# A nanobody against a Hanamia caeni nucleotidyltransferase domain

The target is the polymerase beta nucleotidyltransferase domain-containing protein of Hanamia caeni.

Target sequence: MKLVAIKMLPSTDHIISIIKKEQPYLESRYFIKHLDLYGSFAKQQQHSKSDVDLLYTTFPNGTMTLARLKSFENYLSQLLSIEKIELVNKQSVNPVIAKNLENYAISIF

Starting nanobody, numbered sequentially along the chain: QVQLVESGGGLVQAGGSLRLSCGASGTDISGYPMGWYRQASGKQRELVASILDDGSTAYADSVKGRFTISRDNAKNTVYLQMNSLKPEDTAVYYCKAIRRVGGRWVQYWGQGTQVTVSS

This is the structural model for those sequences.
Amino acid sequence: MKLVAIKMLPSTDHIISIIKKEQPYLESRYFIKHLDLYGSFAKQQQHSKSDVDLLYTTFPNGTMTLARLKSFENYLSQLLSIEKIELVNKQSVNPVIAKNLENYAISIF
Amino acid sequence: QVQLVESGGGLVQAGGSLRLSCGASGTDISGYPMGWYRQASGKQRELVASILDDGSTAYADSVKGRFTISRDNAKNTVYLQMNSLKPEDTAVYYCKAIRRVGGRWVQYWGQGTQVTVSS
Repeated sequence: MKLVAIKMLPSTDHIISIIKKEQPYLESRYFIKHLDLYGSFAKQQQHSKSDVDLLYTTFPNGTMTLARLKSFENYLSQLLSIEKIELVNKQSVNPVIAKNLENYAISIF
Repeated sequence: QVQLVESGGGLVQAGGSLRLSCGASGTDISGYPMGWYRQASGKQRELVASILDDGSTAYADSVKGRFTISRDNAKNTVYLQMNSLKPEDTAVYYCKAIRRVGGRWVQYWGQGTQVTVSS
């Protein structure tokens, strides 16, 4: 009955393609400079309940506000039809952890 | 057929003020984020100030407290009031608009206006 019930799990390439097309809006609305995919989708280990995990940097070197971050999460959730989006500021991640993520993270833009 | 035209740049002494204007045609700017960017010689273009459709604003740390972005939707125009100018503010200033066209976001840029701040 509902289209959601028939919906296939999106591939890593599909997620990247959709988000890449949004780059001008994400920059203008949310001040996103760079966006990387990590986690299970980047490792090709995703399943039906997997989060989409993203690392971001901002174009003014300023703090992402909580309200803007929530709006950004909601936008991506609706865009991708994925309930759980995790957004982490790459500039605030511990350098050791950041280096480990670079080993497999996929640059979207 | 979207056009953005910046004006109001020029030569000014440090500590002075300028007001930049960005007039838009071919689109209604009221539903979209608008922004000012600048590019100094030999440097990357950087976002200076942004104003969202709900009127909220954001500023680069280097200009916060000195620059004010505003919009007049009736005139289809965005402004950048620049106070307490420093030589480091010397750059070409660009206005940007975006629109959703055919399922994609399209960026429109003006041709830029030069701001030169002498010491």

All structures and binding changes here reflect a model's prediction of each variant's interface, not measurement.

## Trial 1: Y59W

All told, the Y59W variant is predicted to bind the target far more strongly than the starting design. In CDR2, Y59 only grazes the target's P60, whereas W59 packs against the target's N61 and forms a backbone-to-backbone hydrogen bond with P60. Tyrosine has the same backbone groups, so the larger indole ring presumably helps by seating this segment differently.

The whole pose shifts. The binder's L52 reaches the target's F31 and R68, and its D54 pairs with R68, while its K96 and R100 give up salt bridges to the target's E27 and E22. This variant becomes the baseline.

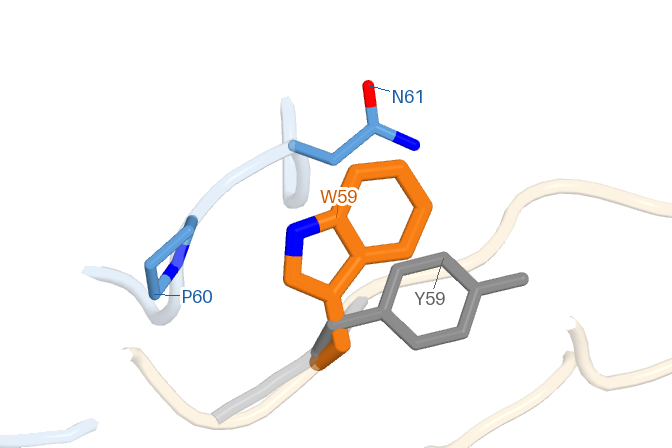
Y59W beside the target's P60 and N61, with the old binder laid onto the new pose, the old side chain gray, the new one orange and target residues blue. Throughout, dashed lines are the polar contacts of just the one model drawn; a bond that most other predictions lack is treated as absent in the text.

## Trial 2: W59V and I98V

For the W59V, I98V variant, we'd expect binding to be much weaker than the baseline's. V59 keeps neither the backbone bond to the target's P60 nor the packing on N61, and the binder's neighboring T57 loses its backbone bond to N61. In CDR3, the shorter V98 leaves the target's Y25 and S28 for P24. Trial 1 makes the missing tryptophan a likely cause, though I98V may contribute. Both changes are dropped.

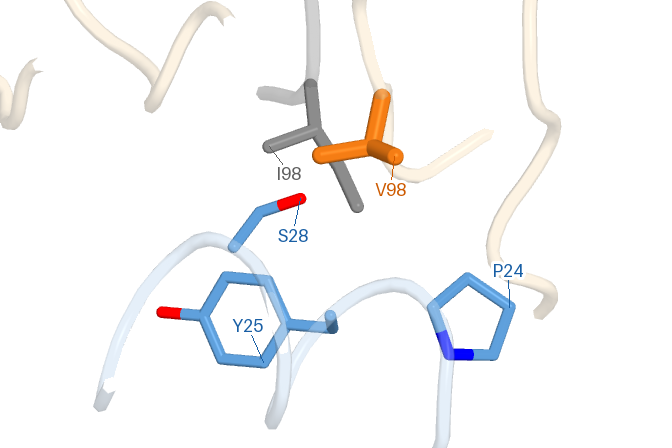
I98V with the target's P24, Y25 and S28.

## Trial 3: S56Y

The predicted verdict on S56Y is strongly detrimental. S56, in CDR2, lies against the target's F31 and hydrogen-bonds to R68. Tyrosine stays on F31 but bonds to the backbone of the target's T63 instead. The binder's L52 and D54 also lose R68, and its S50 loses F31, which suggests that the bulky ring unsettles its neighbors. Serine stays.

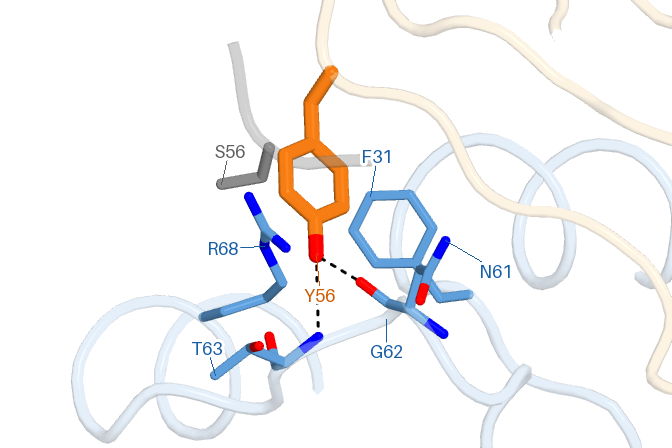
S56Y with the target's F31, N61, G62, T63 and R68.

## Trial 4: P33V

With P33V, the modelled association with the target deteriorates sharply. P33, in CDR1, rests on the target's S28 and R29, while valine only brushes Y25 and S28. The pose shifts: the binder's framework residues Q44 and E46 gain hydrogen bonds, but its S50 and L52 come off the target's F31. The loss probably reflects this rearrangement more than any local misfit of valine. The change is not kept.

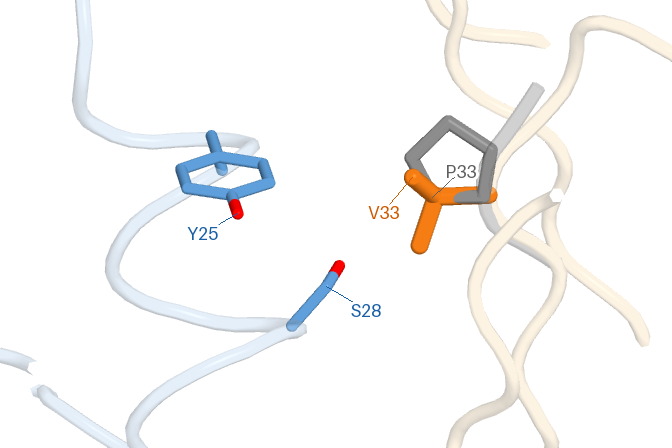
P33V near the target's Y25 and S28, with the old binder laid onto the new pose.

## Trial 5: D53E

With D53E in place, the binder is predicted to underperform the baseline. D53, in CDR2, has no steady partner, and glutamate's extra methylene lets it form a salt bridge with the target's R29. Meanwhile the binder's R100 loses its packing on the target's Y25. An exposed ion pair competes with water, so it may gain too little here to offset that loss. The baseline stands.

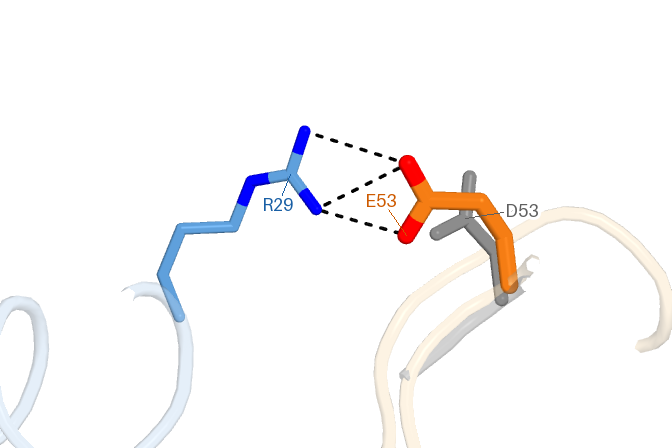
D53E with the target's R29.

## Trial 6: L52S, D54E and W105Y

For the L52S, D54E, W105Y variant, predicted binding deteriorates. L52 packs on the target's R29, F31 and R68, a surface that the small, polar serine hardly reaches. E54 moves its salt bridge from R68 to R29. In CDR3, Y105 keeps tryptophan's packing on the target's E22, P24 and Y25, but hydrogen-bonds to the backbone of K21 instead of to E22. The lost leucine packing is a plausible cause, although the changes are not separated. None is kept.

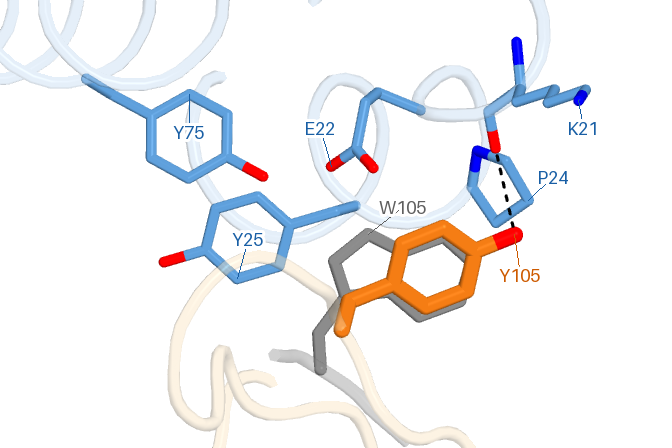
W105Y with the target's K21, E22, P24, Y25 and Y75.

## Trial 7: S56E and R100K

All told, the S56E, R100K variant is computed to bind more weakly. E56 gains a salt bridge with the target's R68 and a hydrogen bond to T65, but no longer packs on F31. In CDR3, R100 lies against the target's Y25 and Y75, whereas lysine keeps the charge and only skims E22. The pose shifts, and the binder's T57 loses its backbone bond to the target's N61. The new polar contacts apparently fail to repay these losses, and the pair is discarded.

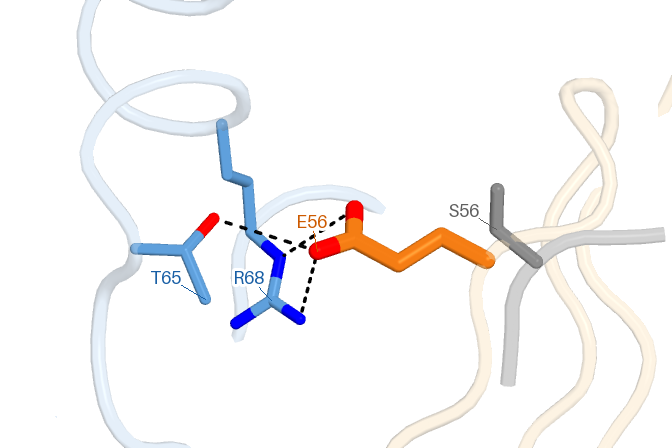
S56E with the target's T65 and R68, the old binder laid onto the new pose.

## Trial 8: T57S and W105Y

For the T57S, W105Y variant, we'd expect binding to be stronger than the baseline's. S57, in CDR2, retains the backbone bond to the target's N61, though threonine's additional bond to that residue goes. Y105 again covers the target's E22, P24 and Y25 and bonds to the backbone of K21. Elsewhere, the binder's Y37 and S50 gain hydrogen bonds to the target's S28, and its D54 loses the salt bridge to R68.

The slimmer side chains may let the binder settle against the helix bearing S28, but neither change can be credited alone. Both enter the baseline.

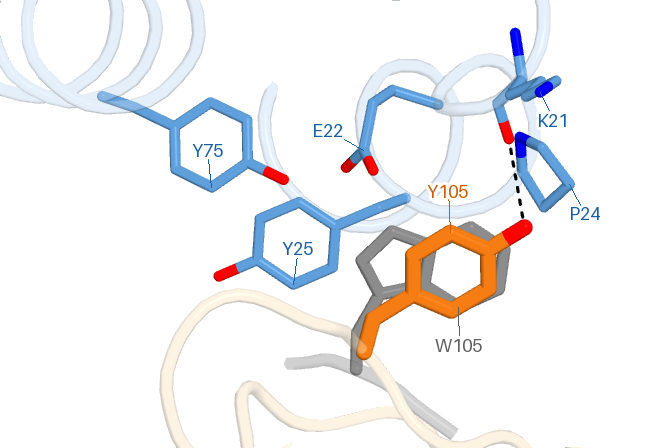
W105Y against the target's K21, E22, P24, Y25 and Y75.

## Trial 9: P33V, D53E and W59Y

The predicted verdict on P33V, D53E and W59Y together is heavily detrimental. V33 preserves the packing on the target's S28 and R29, and E53 only just reaches R29. Y59 loses the backbone bond to the target's P60 and the close packing on P60 and N61, while the binder's S57 loses its bond to N61. This resembles trial 2, again suggesting that tryptophan holds CDR2 against this target loop. The baseline is unchanged.

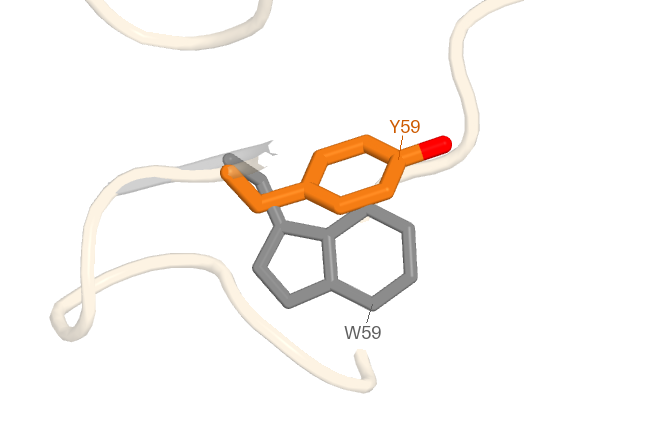
W59Y with the old binder laid onto the new pose and no target residue close enough to be drawn.

## Trial 10: Q107N

With Q107N, the modelled association seems to deteriorate. Q107, in CDR3, has only a glancing contact with the target's P24, and asparagine similarly brushes P24 and Y25. The clearer losses are nearby, where the binder's R100 leaves Y25 and its Y105 leaves P24. Glutamine may help position the loop, and it is retained.

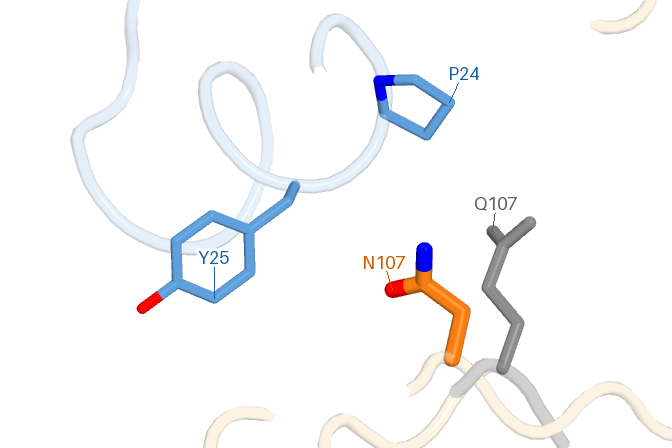
Q107N with the target's P24 and Y25.

## Trial 11: P33V

With P33V in place, the binder is predicted to match the baseline. Valine, compact and nonpolar like proline, packs on the same target residues, S28 and R29. The same change displaced the binder in trial 4, before T57S and W105Y, so its effect appears to depend on the surrounding design. With no gain, it is not adopted.

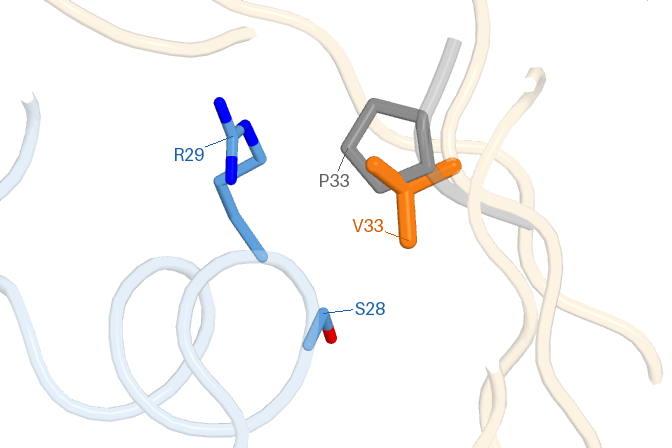
P33V with the target's S28 and R29.

## Trial 12: P33F, L52D and S57N

For the P33F, L52D, S57N variant, expected binding deteriorates greatly. The model cannot place this binder reliably, so its contacts cannot be read. In the baseline, these positions meet the target's S28, R29, F31 and N61. Phenylalanine may be too large for proline's site, and aspartate would put a charge against the F31 ring, but both are conjectures. All three changes are dropped.

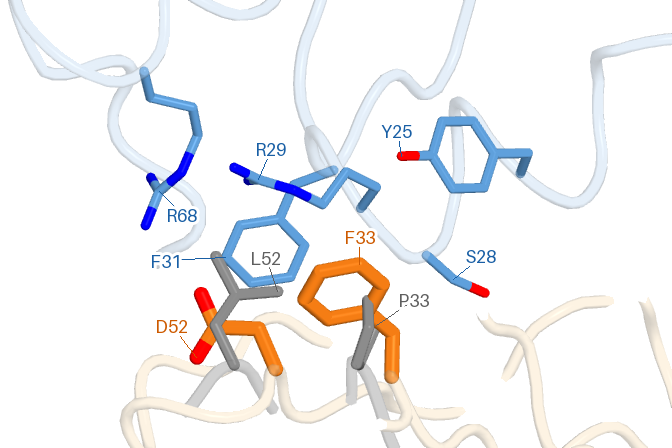
L52D and P33F with the target's Y25, S28, R29, F31 and R68.

## Trial 13: S50A, A58T and R100M

All told, the S50A, A58T, R100M variant is predicted to bind far more weakly. In CDR2, A50 packs on the target's S28 and F31 but lacks the hydroxyl that bonded to the S28 backbone. T58 stays on F31, adding contact with the target's F59 and a bond to the P60 backbone. M100 finds no steady partner, abandoning the target's Y25 and Y75. The binder's Y37 also loses its bond to S28. The losses around S28 and the tyrosines seem to outweigh threonine's gains, and the variant is set aside.

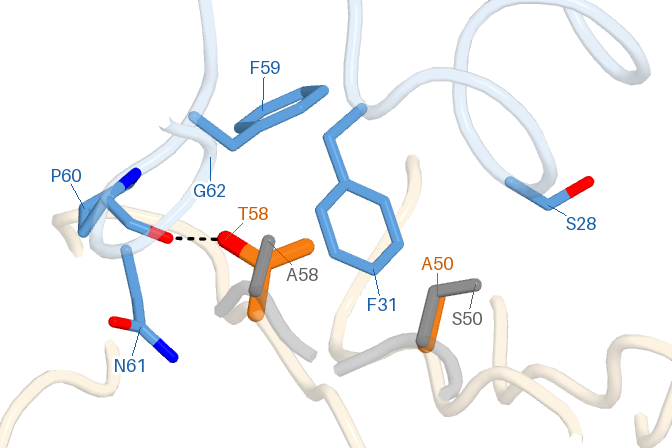
A58T and S50A with the target's S28, F31, F59, P60, N61 and G62.

## Trial 14: Q107S

For the Q107S variant, we'd expect binding to be weaker than the baseline's. Serine gives up glutamine's faint contact with the target's P24, which is too little to explain the result. Still, both shorter replacements have fared worse, so Q107 remains.

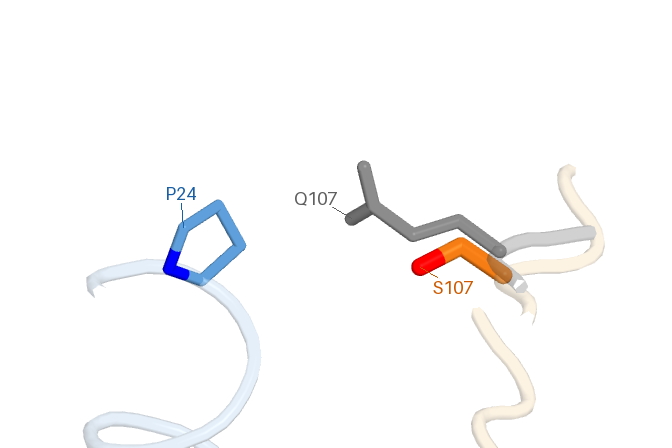
Q107S near the target's P24.

## Trial 15: P33V, D53E and R100L

The predicted verdict on P33V, D53E and R100L together is beneficial. V33 holds the target's S28 and R29, and E53 forms a salt bridge with R29. L100 keeps the packing on the target's Y25 and Y75, giving up arginine's hydrogen bond to Y75. The binder's S56 loses its contacts with the target's F31 and R68.

Leucine may suit the tyrosines by covering them without burying a charge, where lysine and methionine failed to stay in contact. P33V alone was neutral on this baseline and D53E alone was unfavorable on an earlier one, which points toward R100L without isolating it. All three changes are carried forward.

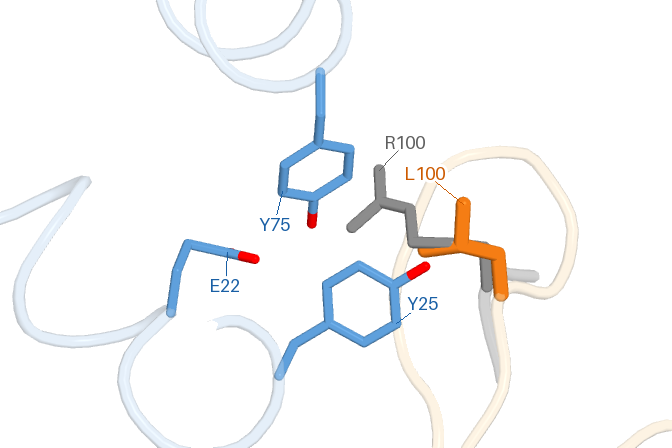
R100L with the target's E22, Y25 and Y75.

## Trial 16: V33E, S50G and G103D

With V33E, S50G and G103D, the modelled association deteriorates severely. No dependable pose emerges, so explanations are tentative. Glutamate puts a charge where valine packed on the target's S28 and R29, and glycine removes the side chain that met S28 and F31. Aspartate replaces a flexible CDR3 glycine near the target's Y75. None is kept.

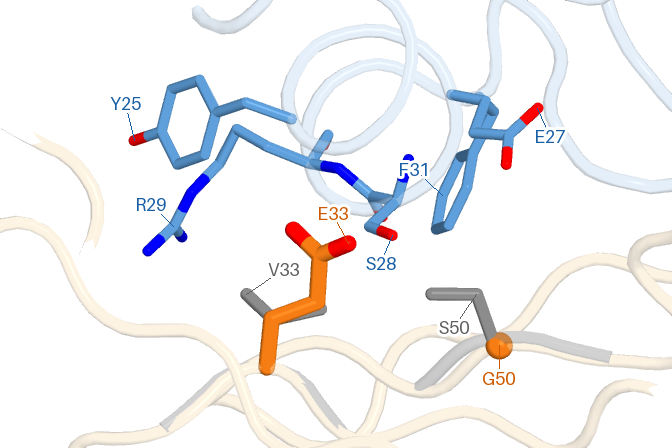
V33E and S50G with the target's Y25, E27, S28, R29 and F31, the variant laid onto the earlier design's pose.

## Trial 17: G103N

With G103N in place, the binder appears in the model to match the baseline. Glycine and asparagine both only graze the target's Y75, consistent with a position at the edge of the interface. Glycine stays.

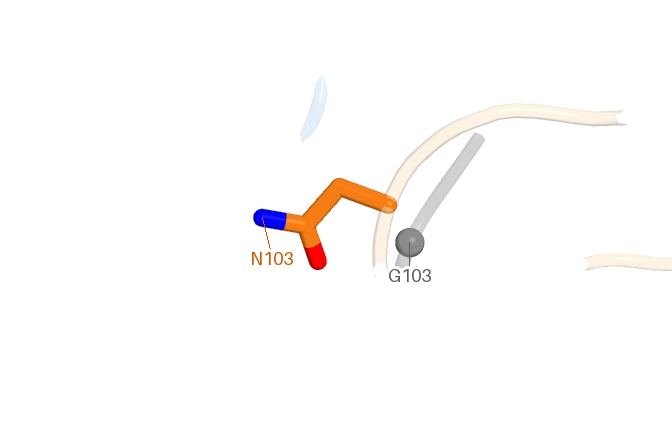
G103N, with no target residue close enough to be drawn.

## Trial 18: L52I

For the L52I variant, predicted binding persists essentially unchanged. Isoleucine packs on the target's R29 and F31 as leucine does, and the binder's S56 regains contact with F31. Either branched hydrocarbon seems to fill the site. Leucine is retained.

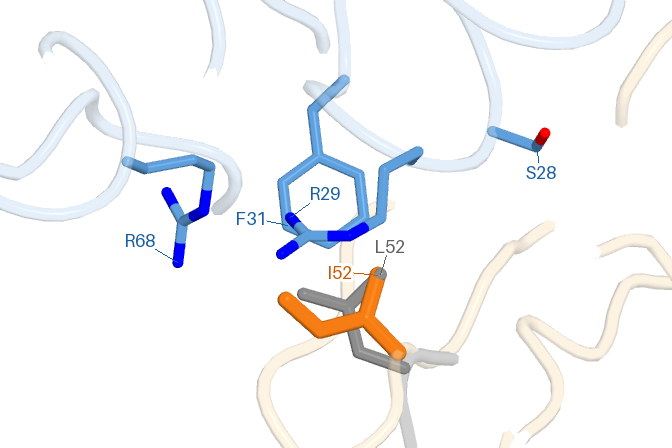
L52I with the target's S28, R29, F31 and R68.

## What the target wants from a binder

The best design is that of trial 15, carrying P33V, D53E, T57S, Y59W, R100L and W105Y. It is predicted to bind far better than the start, with a confidently modelled interface.

Final sequence: QVQLVESGGGLVQAGGSLRLSCGASGTDISGYVMGWYRQASGKQRELVASILEDGSSAWADSVKGRFTISRDNAKNTVYLQMNSLKPEDTAVYYCKAIRLVGGRYVQYWGQGTQVTVSS

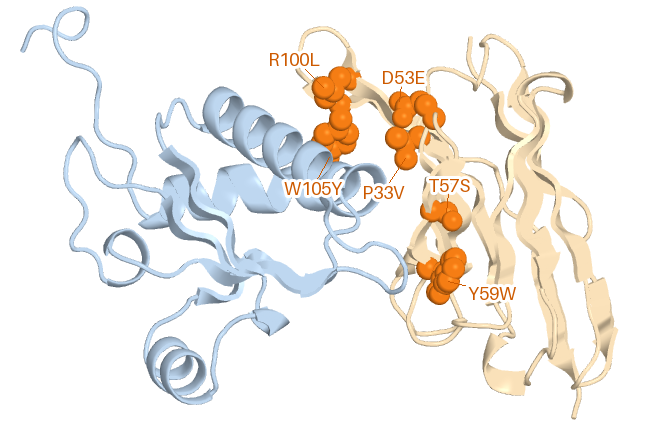
The whole final complex, with the target pale blue, the binder pale orange and side chains that differ from the start as orange spheres.

The predictions most clearly favor tryptophan at binder position 59, packed against the target's P60 and N61, with backbone hydrogen bonds from positions 57 and 59 to that loop.

Around the target's S28, R29 and F31, they favor proline or valine at binder position 33, depending on context, and leucine or isoleucine at 52. The best design keeps small side chains at 50, 56 and 58, with S50 and the framework's Y37 hydrogen-bonding to the target's S28.

In CDR3, the favored arrangement sets I98 and L100 against the target's Y25, with L100 also meeting Y75, and lays Y105 across the target's E22, P24 and Y25. Position 107 prefers glutamine to shorter residues, while 103 tolerates asparagine.

The predictions argue against a smaller residue at 59 or a bulky ring at 56. Less certainly, since these came only in combinations, they disfavor small polar or charged residues at 52 and large or charged ones at 33. They also discourage trading packing for salt bridges, which appeared in losing variants and disappeared in winning ones.